# Editing a nanobody against a Spirosoma DUF4844 protein

The target is a DUF4844 domain-containing protein from Spirosoma: MNKPKLTPEAQLARLTFYRNHEKFPNPDWENRELPVPDEPQREKMNKAVNDFIDFLIVLIERGDTEPEEFKENIQAYVDNWDVLHYDTDEIDFIIDVECAVMRVVGVDCSELAL

The starting nanobody, numbered sequentially along its chain: QVQLQESGGGLVQAGDSLRLSCTTSGSDFIILPSGWFRQAPGEEREFGASIASNGSTTYADSVKGRFTISRDNAKNTVYLQMNSLKAEDTAVYYCAAYVRPRTPGARSYLYWGQGTQVTVSS

A model of the two together, with the target as the first chain:
């Protein structure tokens, strides 16, 4: 069952909040028994998610906001992501955050191949 | 289960060319971005080249202009054409591929080949 879709204005506000806040806090790494990322690694990972957020913002600003259209556009985006720039742990963390971000626009990760 | 198989490595002279191939085998998958990394003796593995599913390519500065990555999706194969080889290109070359099962909701994984030796003599 899909939850009610946020208005475009609410979507933009929530996406902007994600964009401007830390997405990979140290406890998440420590809980997986992984070394805490240094600043360059953290910046790289935040940029990856922020690029995805910026992609979603463009779709919203163009009016391309139907859930099926979001889903199709997101699938194409992740299919073309330069994922080989990241190690397996980084990929897992980035995908987890992108899944949370997708919920803002009404897309459930379980409906995608990620 | 998914397997990556490299081929085409060998011993060549400086200035020569080689073409490496990486074929992904298994069933019910889609190959997403693929790439080549290399590891010289005593060094860490370093990025060489990548190609996204849409054909977009990225190269390390050390190989730009000499190496070309390409793919044949019908054969599940990624190629690395290496021209104007230098002694510093001597390394084990590894392919990597981000592979998606066709099953909706399934997670993709990064797979690595076992490596192929390229030796460039002066």
């Amino acid at each position: 069952m899909n939850k009610p879709k946020l208005t475009p204005e609410a979507q933009l506000a929530r996406l902007t909040f994600y964009r401007n806040h830390e997405k990979f806090p140290n406890p998440d790494w420590e809980n997986r028994e992984l070394p805490v990322p240094d600043e360059p690694q953290r910046e790289k990972m935040n940029k990856a998610v922020n690029d995805f957020i910026d992609f979603l913002i463009v779709l919203i600003e163009r009016g391309d906001t139907e859930p099926e259209e979001f889903k199709e556009n997101i699938q194409a985006y992740v299919d073309n992501w330069d994922v080989l720039h990241y190690d397996t742990d980084e990929i897992d963390f980035i995908i987890d955050v992108e899944c949370a971000v997708m919920r803002v626009v009404g897309v459930d990760c379980s409906e995608l191949a990620l | 289960q998914v397997q990556l198989q490299e081929s085409g490595g060998g011993l060549v002279q400086a200035g020569d060319s080689l073409r490496l191939s990486c074929t992904t085998s298994g069933s019910d998958f889609i190959i997403l971005p693929s790439g080549w990394f290399r590891q010289a003796p005593g060094e860490e593995r370093e990025f060489g080249a990548s190609i996204a599913s849409n054909g977009s390519t990225t190269y390390a500065d050390s190989v730009k202009g000499r190496f070309t990555i390409s793919r044949d999706n019908a054969k599940n194969t990624v190629y690395l054409q290496m021209n104007s080889l230098k002694a510093e290109d001597t390394a084990v070359y590894y392919c990597a591929a981000y592979v998606r099962p066709r099953t909706p909701g399934a997670r993709s994984y990064l797979y690595w080949g076992q490596g192929t030796q390229v030796t460039v003599s002066s």

Every structure and binding effect described here is a computational prediction, not a measurement.

## 1. G35Y/G105A

Problem: Does G35Y/G105A compromise recognition of the target?

Solution: Yes, predicted recognition suffers. In the starting design, CDR1's G35 grazes the target's L84, and CDR3's G105 makes a backbone hydrogen bond with the target's L112. The variant has no reliable docking position. Tyrosine may crowd the interface, or alanine may restrict the loop, but the effects cannot be separated.

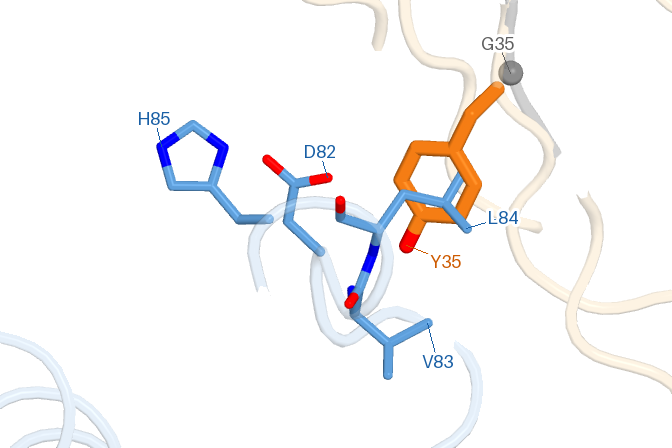
G35Y overlaid on the earlier pose near target residues D82 to H85, with the old side chain gray, the new one orange and the target's residues blue. Each close-up shows one of several predicted models, with close polar atoms joined by dashes; a bond that most other predictions lack is treated as absent in the text.

## 2. G35R

Problem: Would G35R leave the binder binding any differently from the running best?

Solution: Yes, it is predicted to bind more weakly. Replacing this glycine alone is enough to make the pose uncertain. A long, charged side chain probably fits poorly beside the target's hydrophobic L84.

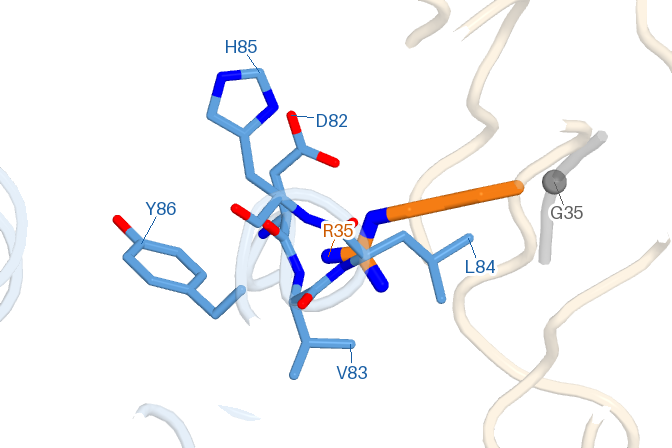
G35R overlaid on the earlier pose, with target residues D82 to Y86.

## 3. T58Y/L110F

Problem: Is the T58Y/L110F variant predicted to bind more strongly?

Solution: No, it appears to bind more weakly. T58 in CDR2 lightly brushes the target's D82, while L110 in CDR3 skims the target's L84 and Y86. Aromatic rings could in principle fill out these loose contacts, but no dependable complex emerges. Either ring may be too bulky.

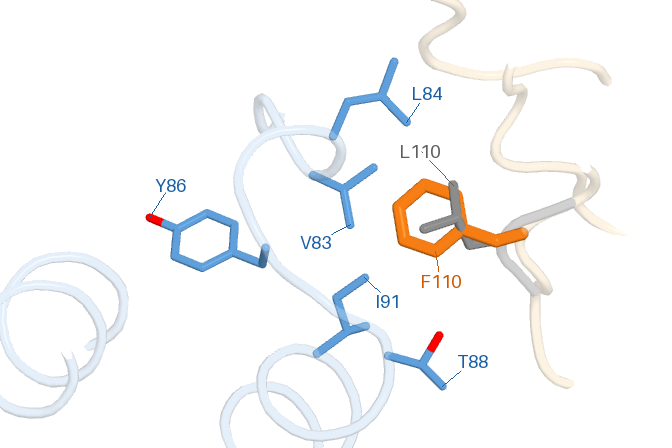
L110F with target residues V83, L84, Y86, T88 and I91.

## 4. P104G/G105S

Problem: Following P104G/G105S, how does the binder compare with the running best?

Solution: It is predicted to bind worse. CDR3's P104 sits loosely against the target's S110 and L112, and G105 bonds to the latter's backbone. The variant's placement is unresolved. Rigid proline followed by flexible glycine may shape a turn that the new pair cannot reproduce.

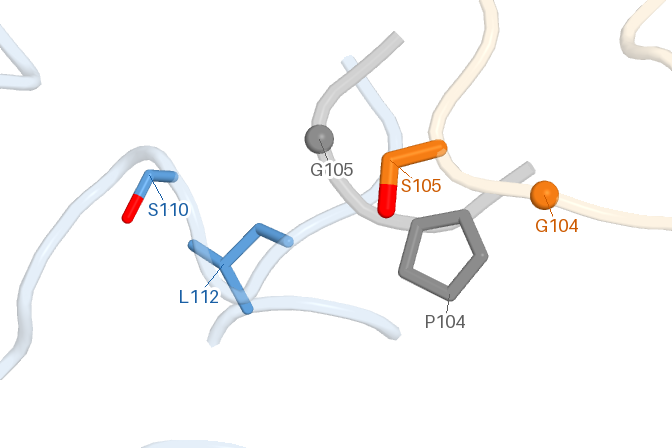
P104G and G105S with the target's S110 and L112.

## 5. S53G/R100P

Problem: Does the S53G/R100P variant still hold onto the target as well as before?

Solution: No, its predicted hold is weaker. CDR2's S53 hydrogen-bonds to the target's N80 and D79 backbone. CDR3's R100 forms a salt bridge with that same aspartate and rests against the target's A113. Neither replacement has a polar side chain to continue this bonding, which may be why the variant lacks a convincing pose.

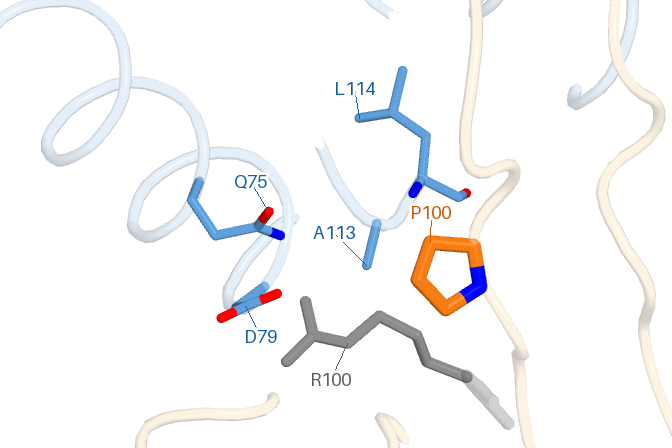
R100P overlaid on the earlier pose, with the target's Q75, D79, A113 and L114.

## 6. R100E

Problem: Does R100E compromise recognition of the target?

Solution: Yes, modelled recognition is compromised. Glutamate puts a negative charge where arginine paired with the target's D79, and the binder no longer docks reliably. Losing the salt bridge is a likely cause, perhaps compounded by repulsion.

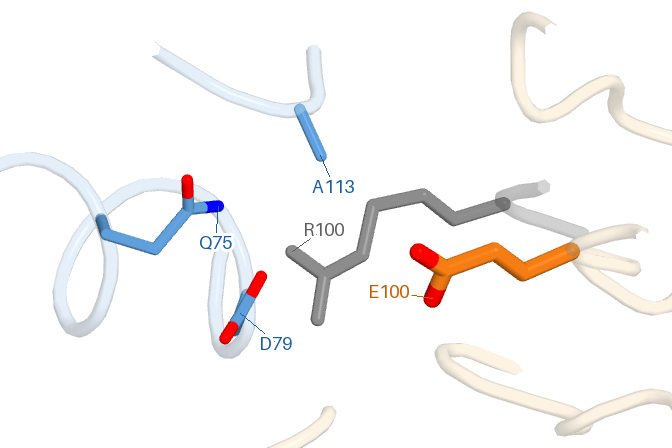
R100E overlaid on the earlier pose, with the target's Q75, D79 and A113.

## 7. G35A/Y98S

Problem: Would G35A/Y98S change how the binder binds the target?

Solution: Yes, weaker binding is expected. CDR3's Y98 lies against the target's V83 and I91, a hydrophobic patch that small, polar serine is poorly suited to cover. The pose becomes uncertain, though the added methyl at binder position 35, beside the target's L84, could also be responsible.

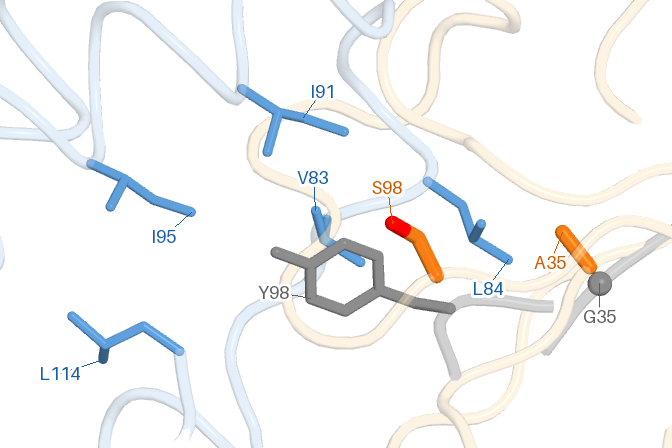
Y98S and G35A overlaid on the earlier pose, with the target's V83, L84, I91, I95 and L114.

## 8. Y98L/R107G

Problem: Is the Y98L/R107G variant predicted to bind more strongly?

Solution: No, it appears weaker, and its position on the target is unclear. Leucine keeps binder position 98 hydrophobic but lacks the broad ring that met the target's V83 and I91. CDR3's R107 only brushes the target's L114, yet glycine there removes a charge and loosens the backbone. Either edit could matter.

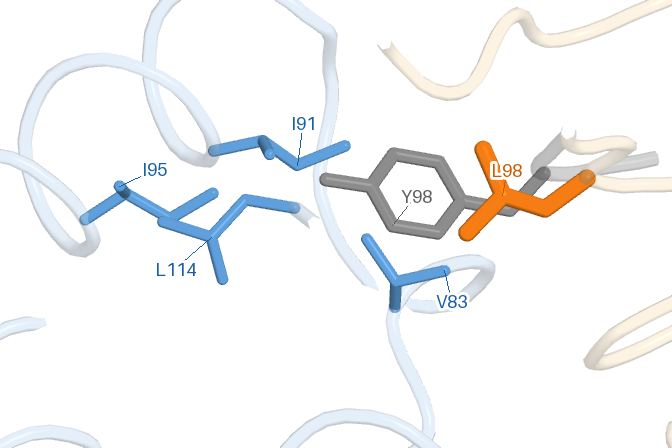
Y98L with the target's V83, I91, I95 and L114.

## 9. I30S/P33I

Problem: Following I30S/P33I, how does the binder compare with the running best?

Solution: It is predicted to bind better, and both CDR1 edits are carried forward. Position 30 makes no lasting contact before or after. P33 leaned on the target's V83, whereas I33 nestles against the target's D82 and L84.

The binder's R100 and L110 also gain contact with the target's L114 and I91, respectively. Meanwhile, binder S53 loses its bond to the target's D79 backbone, and binder N54 loses its backbone bond and packing with the target's N80. Better hydrophobic fit plausibly outweighs these losses, although neither edit is tested alone.

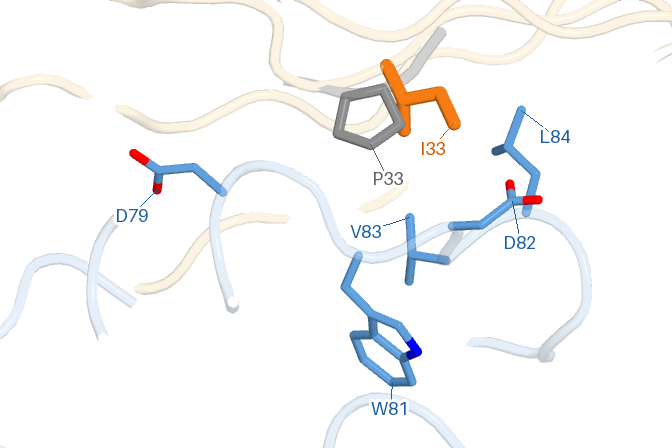
P33I with the target's D79 and W81 to L84.

## 10. L32H

Problem: Does the L32H variant still hold onto the target as well as before?

Solution: No, its predicted hold is far weaker. CDR1's L32 now only grazes the target's D79. Histidine hydrogen-bonds to the target's backbone at D79 and W81 and presses against its D79 and N80. The binder's Y98 and R100 gain bonds to the target's backbone too, though R100 loses contact with the target's L114.

These mostly added contacts do not explain the decline. One possibility is that burying a polar ring costs more than its bonds repay.

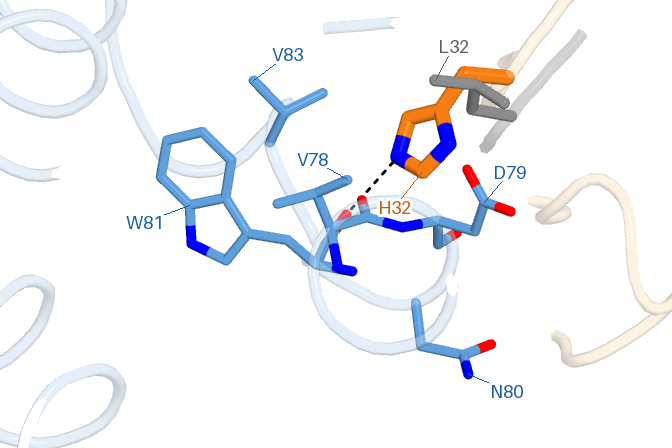
L32H with the target's V78 to W81 and V83.

## 11. S108W

Problem: Does S108W compromise recognition of the target?

Solution: Yes, predicted recognition falls sharply. CDR3's S108 makes a backbone-to-backbone hydrogen bond with L114, the target's last residue. With tryptophan, no trustworthy pose is found. Backbone pairing needs a close approach, which such a large side chain may obstruct.

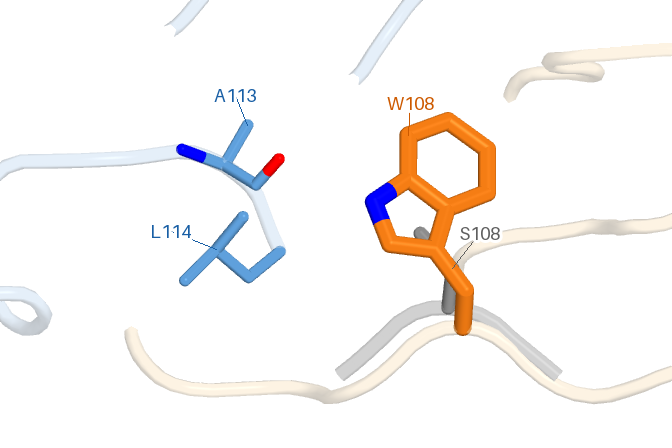
S108W with the target's A113 and L114.

## 12. N54S

Problem: Would N54S leave the binder binding any differently from the running best?

Solution: Yes, it is expected to bind much more weakly. CDR2's N54 hydrogen-bonds to the target's N80, and the serine variant cannot be placed with confidence. Serine is also polar, but it is shorter and lacks the amide, so it may not reach the same partner.

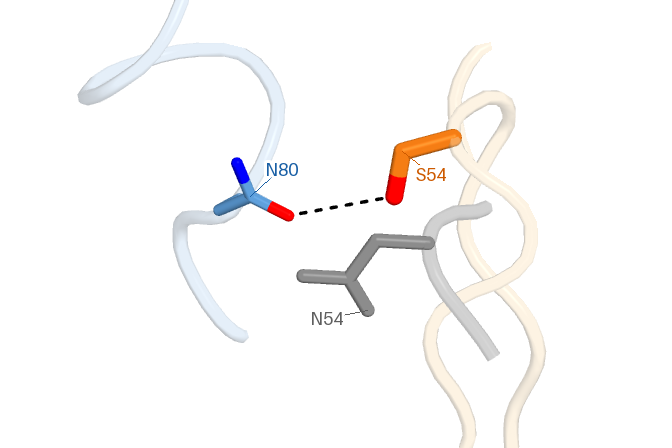
N54S with the target's N80.

## 13. S34I/L110N

Problem: Is the S34I/L110N variant predicted to bind more strongly?

Solution: No, it appears far weaker, with no settled binding position. CDR1's S34 lies at the edge of the target's L84, and the binder's L110 rests on the target's I91. Asparagine is a poor partner for that hydrophobic surface, while isoleucine may crowd CDR1. The paired edits leave the cause open.

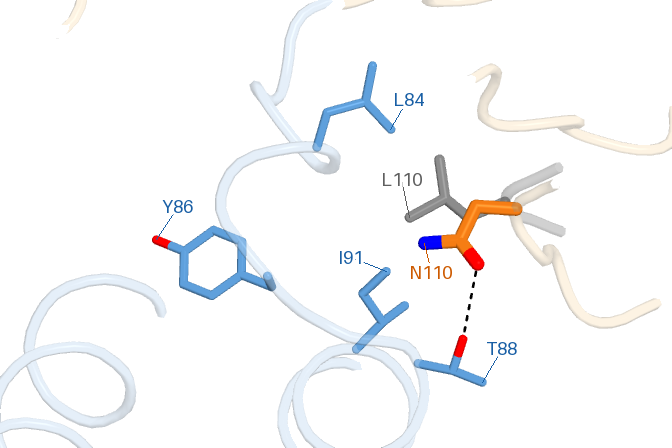
L110N with the target's L84, Y86, T88 and I91.

## 14. Y109K

Problem: Following Y109K, how does the binder compare with the running best?

Solution: It is predicted to bind better and becomes the running best. Neither tyrosine nor lysine at this CDR3 position touches the target consistently, and the binder's R100 loses contact with the target's L114, so contacts do not account for the gain. Added positive charge may suit the acidic target at longer range.

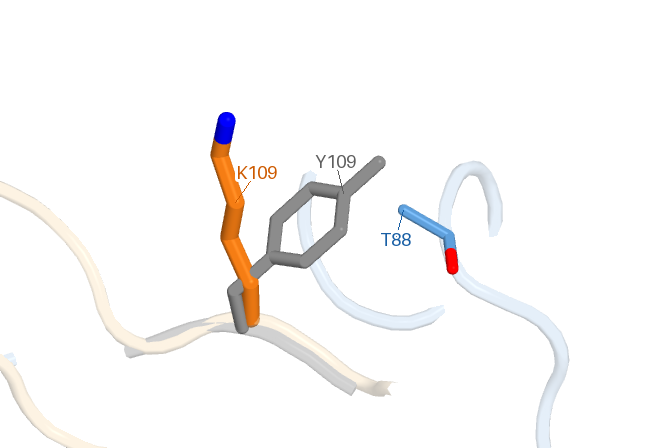
Y109K with the target's T88.

## 15. R100W

Problem: Does the R100W variant still hold onto the target as well as before?

Solution: No, it holds on far less well in the prediction. Tryptophan stays against the target's A113 but gives up arginine's hydrogen bond to that residue's backbone and its salt bridge with the target's D79. The binder's Y98 newly meets the target's L114, and its G105 bonds to the target's S110 backbone, apparently without compensating. Together with the glutamate result, this suggests that position 100 needs arginine's charge and hydrogen bonding.

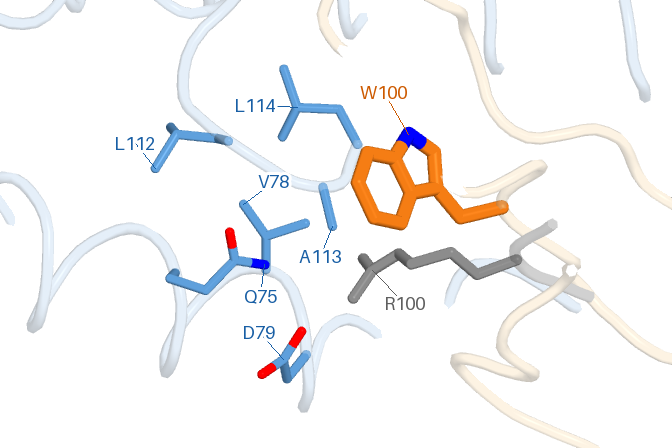
R100W with the target's Q75, V78, D79 and L112 to L114.

## 16. R102S

Problem: Does R102S compromise recognition of the target?

Solution: No, predicted recognition is essentially unaffected, and the running best keeps R102. Neither side chain at this CDR3 position engages the target persistently. Positive charge, it seems, is not equally useful everywhere on the loop.

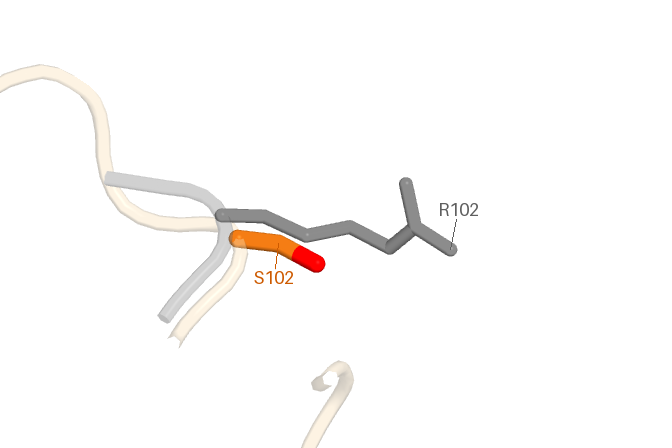
R102S, with no target residue close enough to be drawn.

## 17. S53L

Problem: Would S53L leave the binder binding any differently from the running best?

Solution: Yes, it is predicted to bind more strongly, and the edit is kept. By now, CDR2's S53 has no lasting target contact. Leucine reaches the target's D79 and lies against it, while the binder's N54 regains its backbone hydrogen bond and packing with the target's N80. The larger side chain probably steadies CDR2 against this helix.

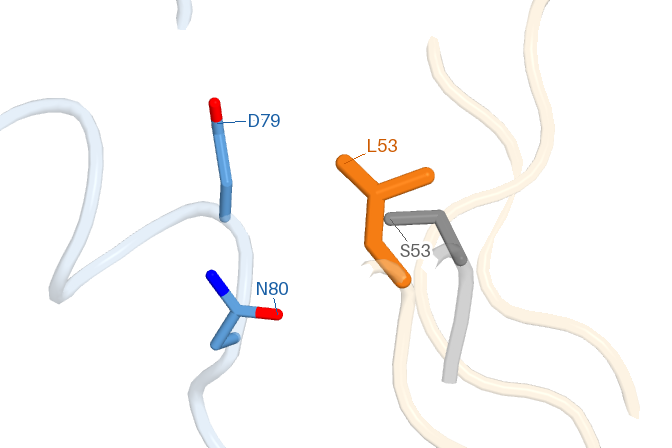
S53L with the target's D79 and N80.

## What this target wants from a binder

The best design overall carries I30S/P33I/S53L/Y109K. It is predicted to bind far better than the start, with a confidently modelled interface: QVQLQESGGGLVQAGDSLRLSCTTSGSDFSILISGWFRQAPGEEREFGASIALNGSTTYADSVKGRFTISRDNAKNTVYLQMNSLKAEDTAVYYCAAYVRPRTPGARSKLYWGQGTQVTVSS

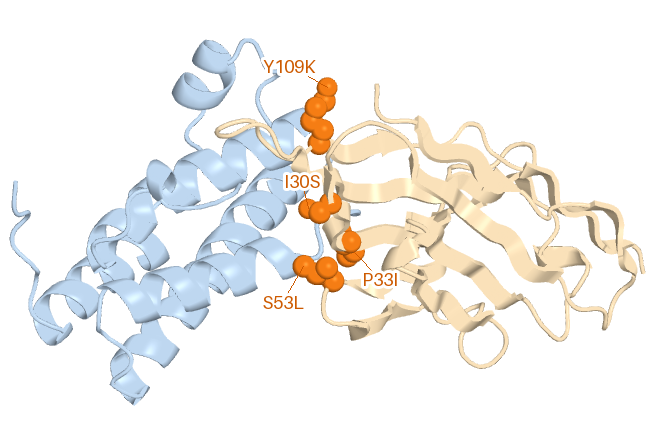
The final complex, with the target pale blue, the binder pale orange and side chains that differ from the start as orange spheres.

The predictions favor hydrophobic cover for the target's D82 to H85 loop and nearby I91. The binder's I33 meets D82 and L84, its framework F37 and F47 meet L84 and H85, its Y98 spans V83 and I91, and its L110 also covers I91. At the neighboring helix, they favor leucine at binder position 53 against the target's D79, and asparagine at 54 against the target's N80.

They also favor arginines that reach the target's aspartates. The binder's R100 pairs with D79 and bonds to the A113 backbone. In the final model, its R107 pairs with D92 and D96 and lies against I95 and L114, although that arginine is never edited alone. A small serine at binder position 108 suits backbone bonding to the target's L114, and lysine at 109 is favored without steady contact.

On the binder, the predictions argue against replacing R100, shortening N54, placing histidine at 32 or adding bulk at 35 or 108. Paired edits also suggest caution at Y98, P104, G105 and L110. Extra hydrogen bonds alone are no assurance of better predicted binding.